Biochemist: The site on this NifU family protein from Spirochaetales mixes greasy helical surface with polar and charged side chains. How does a minibinder cover the first without stranding the second away from water?

The target sequence: MADNIEKSVIDAINAIRPALQNDGGDIEFINYDAESKNAHVKLVGACAGCPMSQLTLTNGVQRYIRETVDPEITVINDNQI

The 67-residue starting binder: SNPIDDFIMILLNVIAEEMEEMTIKEIEHDIRMLRRWLENMKLSPKVRRRIERVIRMLERRLRELQQ

Folding the sequences together gives this model.
């Protein structure tokens, strides 16, 4: 069950990478914690240097994953540890 | 439907919801990103029209902040 969710998160992230790559950025899947339902990602490239852009993109990625995979998933941007 | 179209539509809704809280720099960045999508990506006509609408909203907000 949890392994299917992680795969679906990875697949969702991979599906949207071209949109970020078009703007000179990218997104990396780091880890999915099934207990917390936290999906850890890292925004890279042009996206990594602007904290405000990271918030908008992180919110968008979270909403996409909630709509396509599981409404309880939270996306955490590890750039902002 | 196309994952890219779907993601862009979701992101446009996020931008519209957050627009009044954005700084000038964030608005300028979003306009540049949206224009690059129009220039470089193969998007459905519906998504292209929605991007153009959000760009106009962002440009109006930018003018308001620069008064």
């Amino acid at each position: 069950m949890a392994d299917n969710i992680e795969k679906s998160v990875i697949d969702a992230i991979n599906a949207i990478r071209p949109a970020l790559q078009n703007d000179g950025g990218d997104i990396e899947f780091i880890n999915y914690d099934a207990e917390s339902k936290n999906a850890h990602v890292k925004l890279v490239g042009a996206c990594a240097g602007c904290p405000m852009s990271q918030l908008t993109l992180t919110n968008g990625v979270q909403r996409y994953i909630r709509e396509t995979v599981d409404p309880e998933i939270t996306v955490i941007n590890d750039n902002q540890i | 439907s196309n994952p890219i179209d779907d993601f862009i539509m979701i992101l446009l809704n996020v931008i519209a919801e957050e627009m009044e809280e954005m700084t000038i720099k964030e608005i300028e960045h979003d306009i540049r990103m949206l224009r690059r999508w129009l220039e470089n990506m193969k998007l459905s006509p519906k998504v292209r029209r929605r991007i153009e609408r959000v760009i106009r909203m962002l440009e109006r907000r930018l003018r308001e902040l620069q008064q």

Structural biologist: We can judge each swap in the binder against the parent sequence, meaning the best design so far. All structures and outcomes here are computed, not measured.

Biochemist: Binder I10 rests against target R63, Y64 and E67, and binder E17 forms a salt bridge with R63. Where does I10N+E17K land relative to the parent sequence?

Structural biologist: On par in the prediction, so the parent stays. N10 hydrogen-bonds to target R63 and E67, perhaps offsetting the repulsion between K17 and R63.

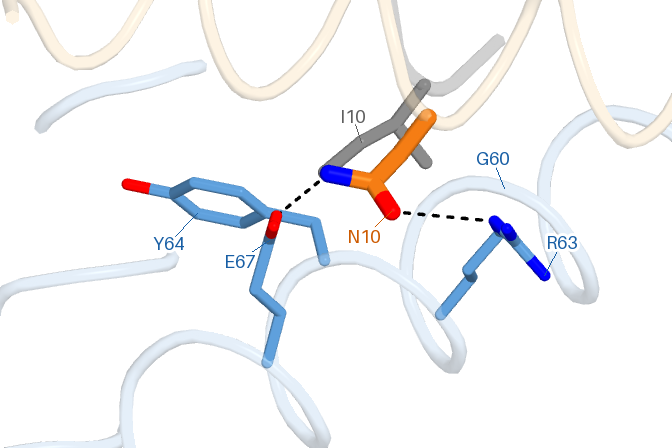
I10N near target R63, Y64 and E67, with the old side chain gray, the new one orange and target residues blue. Only one of the repeated predictions is pictured each time, with dashes for its possible hydrogen bonds; a bond that most other predictions lack is treated as absent in the text.

Biochemist: Does binding rise when E17L alone replaces that salt-bridging glutamate?

Structural biologist: No, predicted binding falls. Leucine only grazes target R63, which suggests the charge pairing is useful.

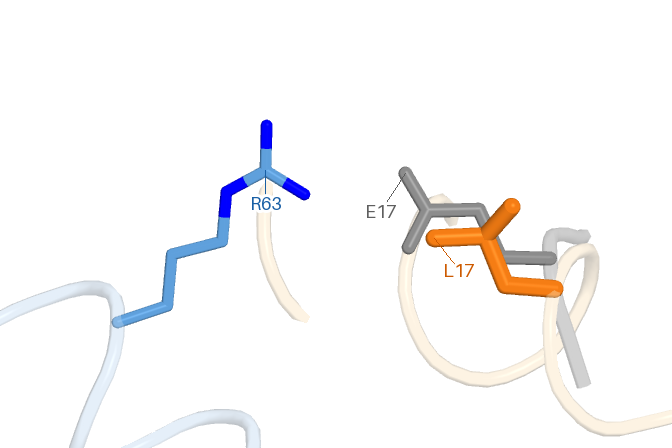
E17L beside target R63.

Biochemist: Binder F7 sits among target I16, A19, V61 and Y64, while E26 touches target M52. Does F7Y+E26R favour binding?

Structural biologist: It strongly disfavours predicted binding. Y7 adds target G60 and R26 hydrogen-bonds to target T56, which loses its bond to binder E18. Burying a hydroxyl may be costly, but either swap could be responsible.

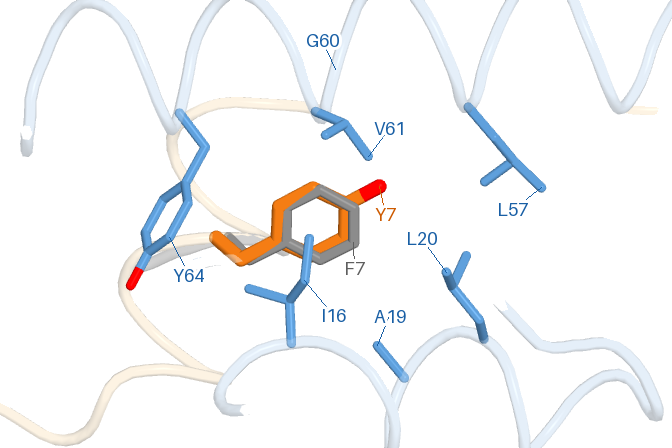
F7Y among target I16, A19, V61 and Y64.

Biochemist: P3I+F7R changes that same phenylalanine and the proline touching target A15. Where does it land?

Structural biologist: Far below the parent, with no reliable placement predicted. A charge probably suits the nonpolar pocket poorly, though P3I may contribute.

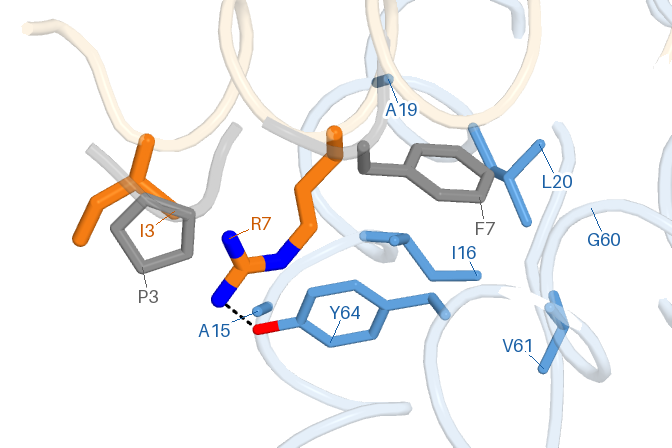
P3I+F7R near target A15, I16, V61 and Y64.

Biochemist: Binder V14 lies against target N59 and R63, and E26 against target M52. Does binding rise after V14N+E26D?

Structural biologist: No, it is predicted to fall sharply. D26 still touches M52, but N14 only brushes the target, so lost valine packing is the likelier cause.

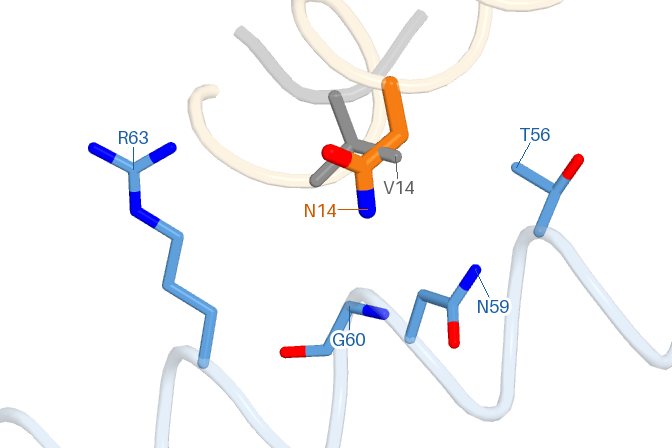
V14N near target T56, N59, G60 and R63.

Biochemist: What about F7M+L11I, changing the pocket phenylalanine and the leucine on target T56 and L57?

Structural biologist: It strongly disfavours modelled binding. M7 loses target A19, and I11 shifts to target I16 and G60. Both remain greasy, so shape seems to matter.

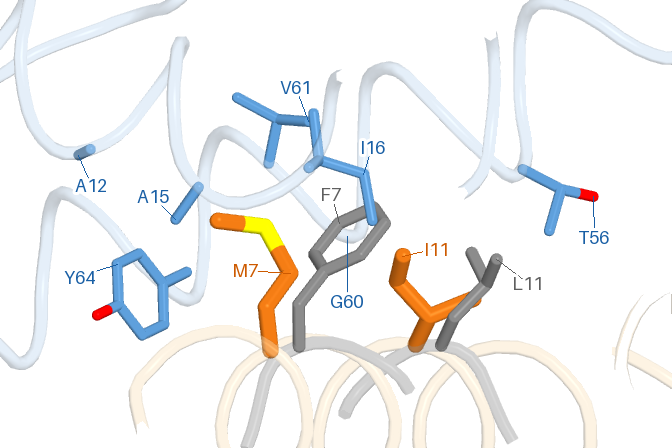
F7M+L11I near target I16, T56, G60, V61 and Y64.

Biochemist: Where does P3G+V14F land, replacing the proline on target A15 and the valine on target N59 and R63?

Structural biologist: Far below the parent in the prediction. G3 makes little contact, F14 adds target T56, and binder E18 loses its hydrogen bonds to target T56 and N59. The ring may crowd E18, and glycine may loosen the helix.

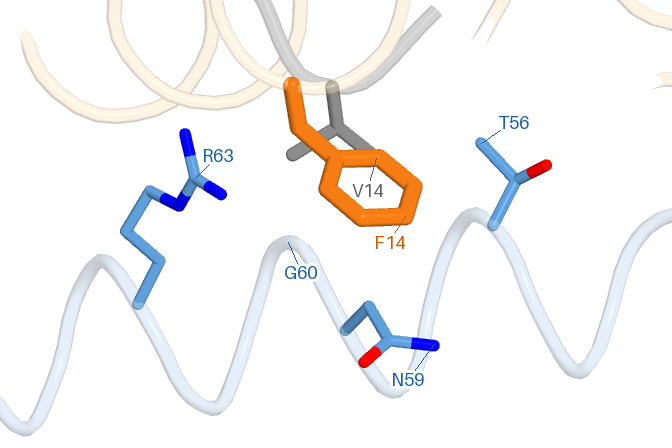
V14F near target T56, N59 and R63.

Biochemist: Binder L11 meets target T56 and L57, and E26 meets target M52. Does L11F+E26N raise binding?

Structural biologist: No, predicted binding stays about flat. Both replacements keep the same partners, suggesting some tolerance at these positions.

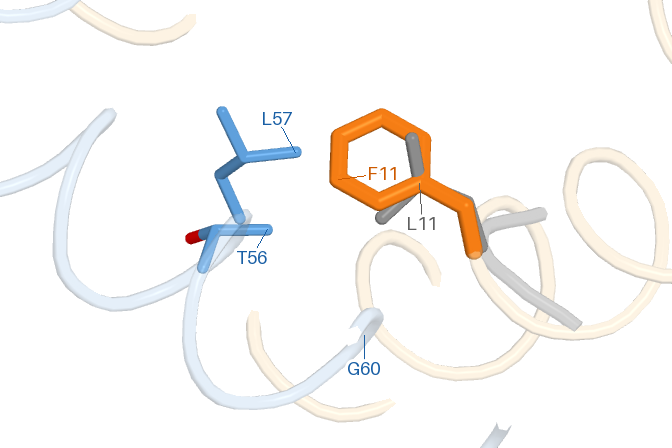
L11F near target T56, L57 and G60.

Biochemist: Does F7L alone favour binding, in the pocket of target I16, A19, V61 and Y64?

Structural biologist: It is predicted to disfavour it heavily. Leucine loses A19 and V61, and binder P3 and I4 also give up contacts. This isolates position 7, where the ring apparently fills space that leucine cannot.

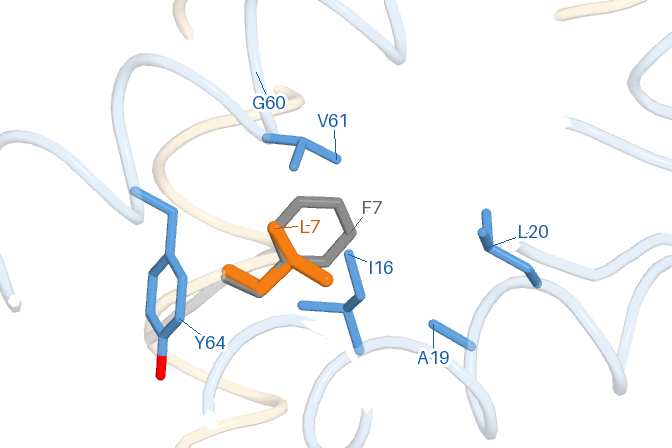
F7L among target I16, A19, V61 and Y64.

Biochemist: Binder R36 bonds to the backbone of target N22 and pairs with target D23. Where does F7N+R36N land, changing it along with the pocket residue?

Structural biologist: Far below the parent. The predicted arrangement is too uncertain to read contacts from, but the result fits the other losses of F7.

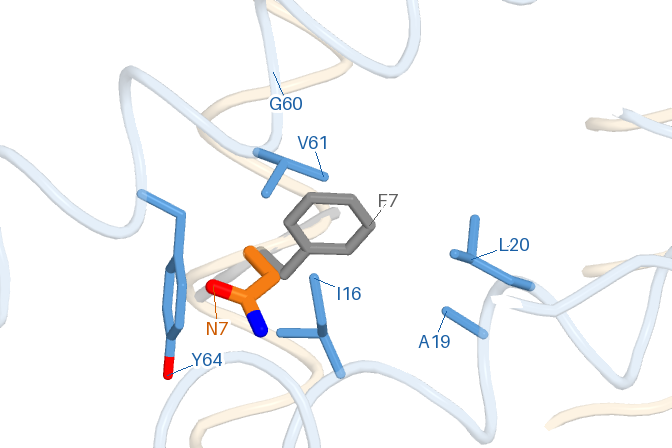
F7N, overlaid on the parent's pose, near target I16, A19, V61 and Y64.

Biochemist: Does binding rise if R36Y alone replaces that arginine?

Structural biologist: No, computed binding falls. Tyrosine keeps the backbone bond to target N22 but cannot form a salt bridge with D23, a plausible cause. Binder W37 also loses contact with N22.

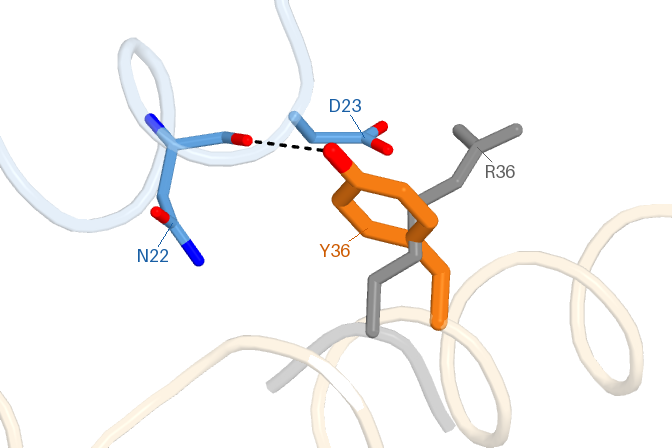
R36Y beside target N22 and D23.

Biochemist: Binder H29 hydrogen-bonds to target S53. W37 touches target A19 and N22 and bonds to the A19 backbone. Does H29R+W37F favour binding?

Structural biologist: It favours predicted binding and becomes the parent sequence. R29 keeps the S53 bond and reaches target C47 and C50, F37 stays on A19, and binder N40 gains a hydrogen bond to N22. These additions may help, but neither swap can take sole credit.

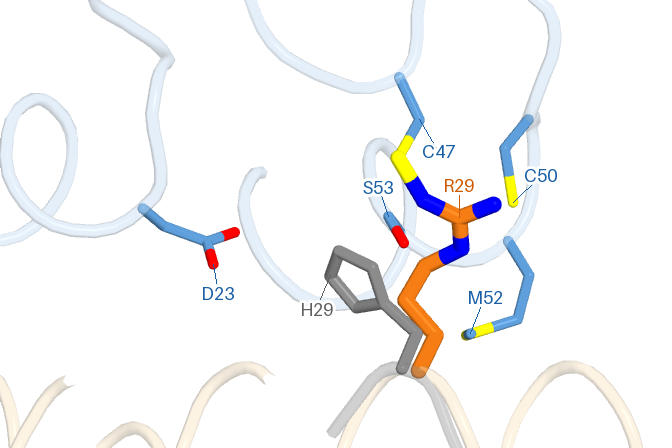
H29R near target C47, C50 and S53.

Biochemist: Binder D30, in the second helix, has no consistent contact with the target. Where does D30F land?

Structural biologist: Above the parent in the prediction, so it is carried forward too. F30 lies against target S53, T56 and L57, and binder M33 also reaches L57. The ring probably buries surface that a short, charged aspartate leaves uncovered.

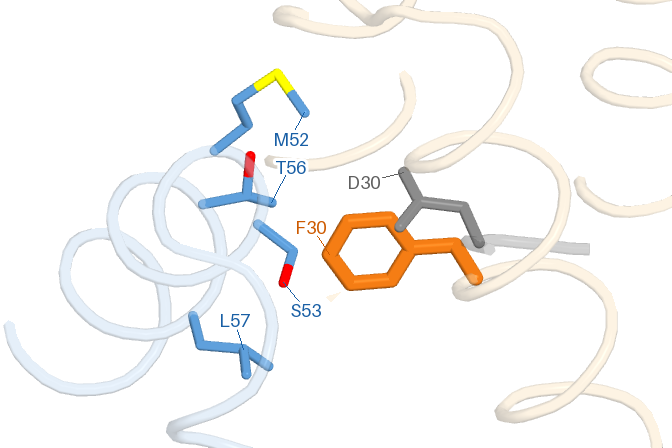
D30F near target S53, T56 and L57.

Biochemist: Binder F37 touches target A19. Does binding rise on reverting it with F37W?

Structural biologist: No, modelled binding stays about level, and F37 remains. Tryptophan regains the A19 backbone bond while binder N40 loses its bond to target N22, possibly an even trade.

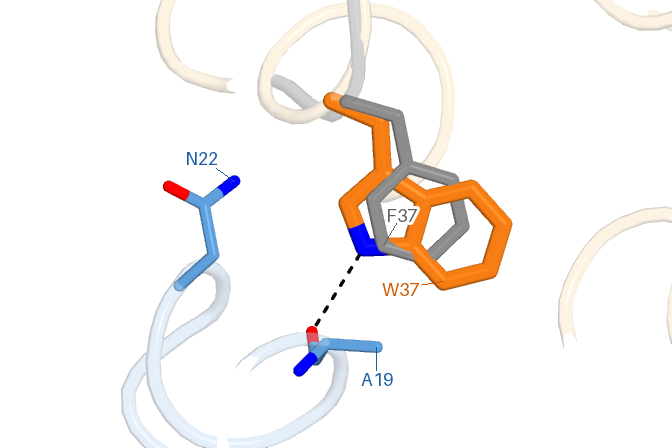
F37W beside target A19 and N22.

Biochemist: With E26 on target M52 and N40 bonded to target N22, does E26D+N40R favour or disfavour binding?

Structural biologist: Neither, by prediction, so the parent stays. D26 bonds to the backbone of target M52 and S53, and R40 to that of N22. The contacts don't explain why the added bonds bring no gain.

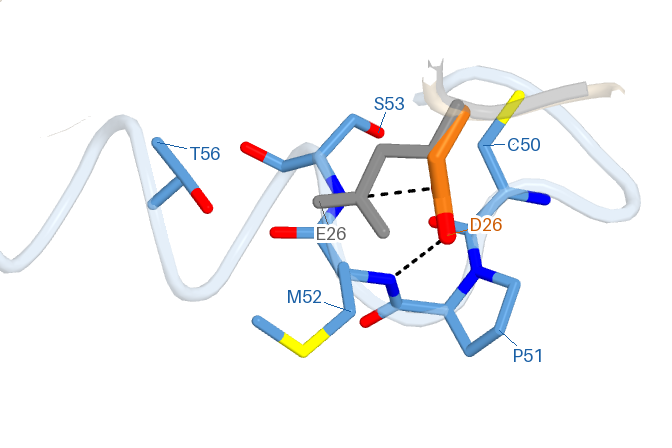
E26D near target C50, M52 and S53.

Biochemist: In the current parent, R29 only skims target A46 and S53. Where does R29Y land?

Structural biologist: On par in the prediction, and it isn't kept. Y29 hydrogen-bonds to target D23 and touches target C47, S53 and L57, so this position seems to allow alternatives.

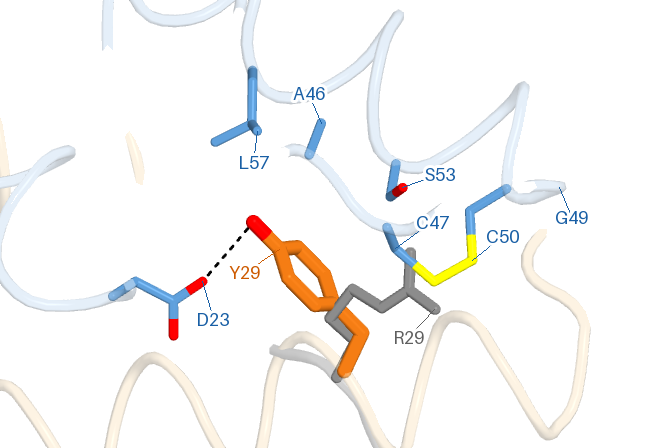
R29Y near target D23, C47, S53 and L57.

Biochemist: Which design is best overall?

Structural biologist: The H29R+D30F+W37F variant, with a confidently modelled interface and far better predicted binding than the start.

Its sequence: SNPIDDFIMILLNVIAEEMEEMTIKEIERFIRMLRRFLENMKLSPKVRRRIERVIRMLERRLRELQQ

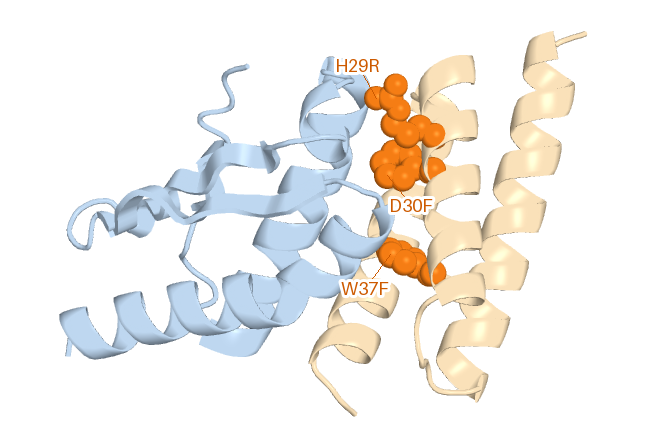
The final complex, with the target pale blue, the binder pale orange and the H29R+D30F+W37F side chains as orange spheres.

Biochemist: So what does this target want from a binder?

Structural biologist: On the first helix, the predictions favour phenylalanine at 7, against target I16, A19, V61 and Y64. Every variant replacing it fares far worse, although only leucine is tested alone. They also favour an acid at 17 for target R63, and probably a compact nonpolar residue at 14, leaving binder E18 free to bond to target T56 and N59.

On the second helix, they favour phenylalanine at 30 over target S53, T56 and L57, and arginine at 36 near target N22 and D23, though its salt bridge is absent from the final model. Positions 29 and 37 tolerate other large side chains, and extra hydrogen bonds there need not improve predicted binding. Avoid shrinking or polarising the side chain at 7, or trading away the charges at 17 and 36 without compensation.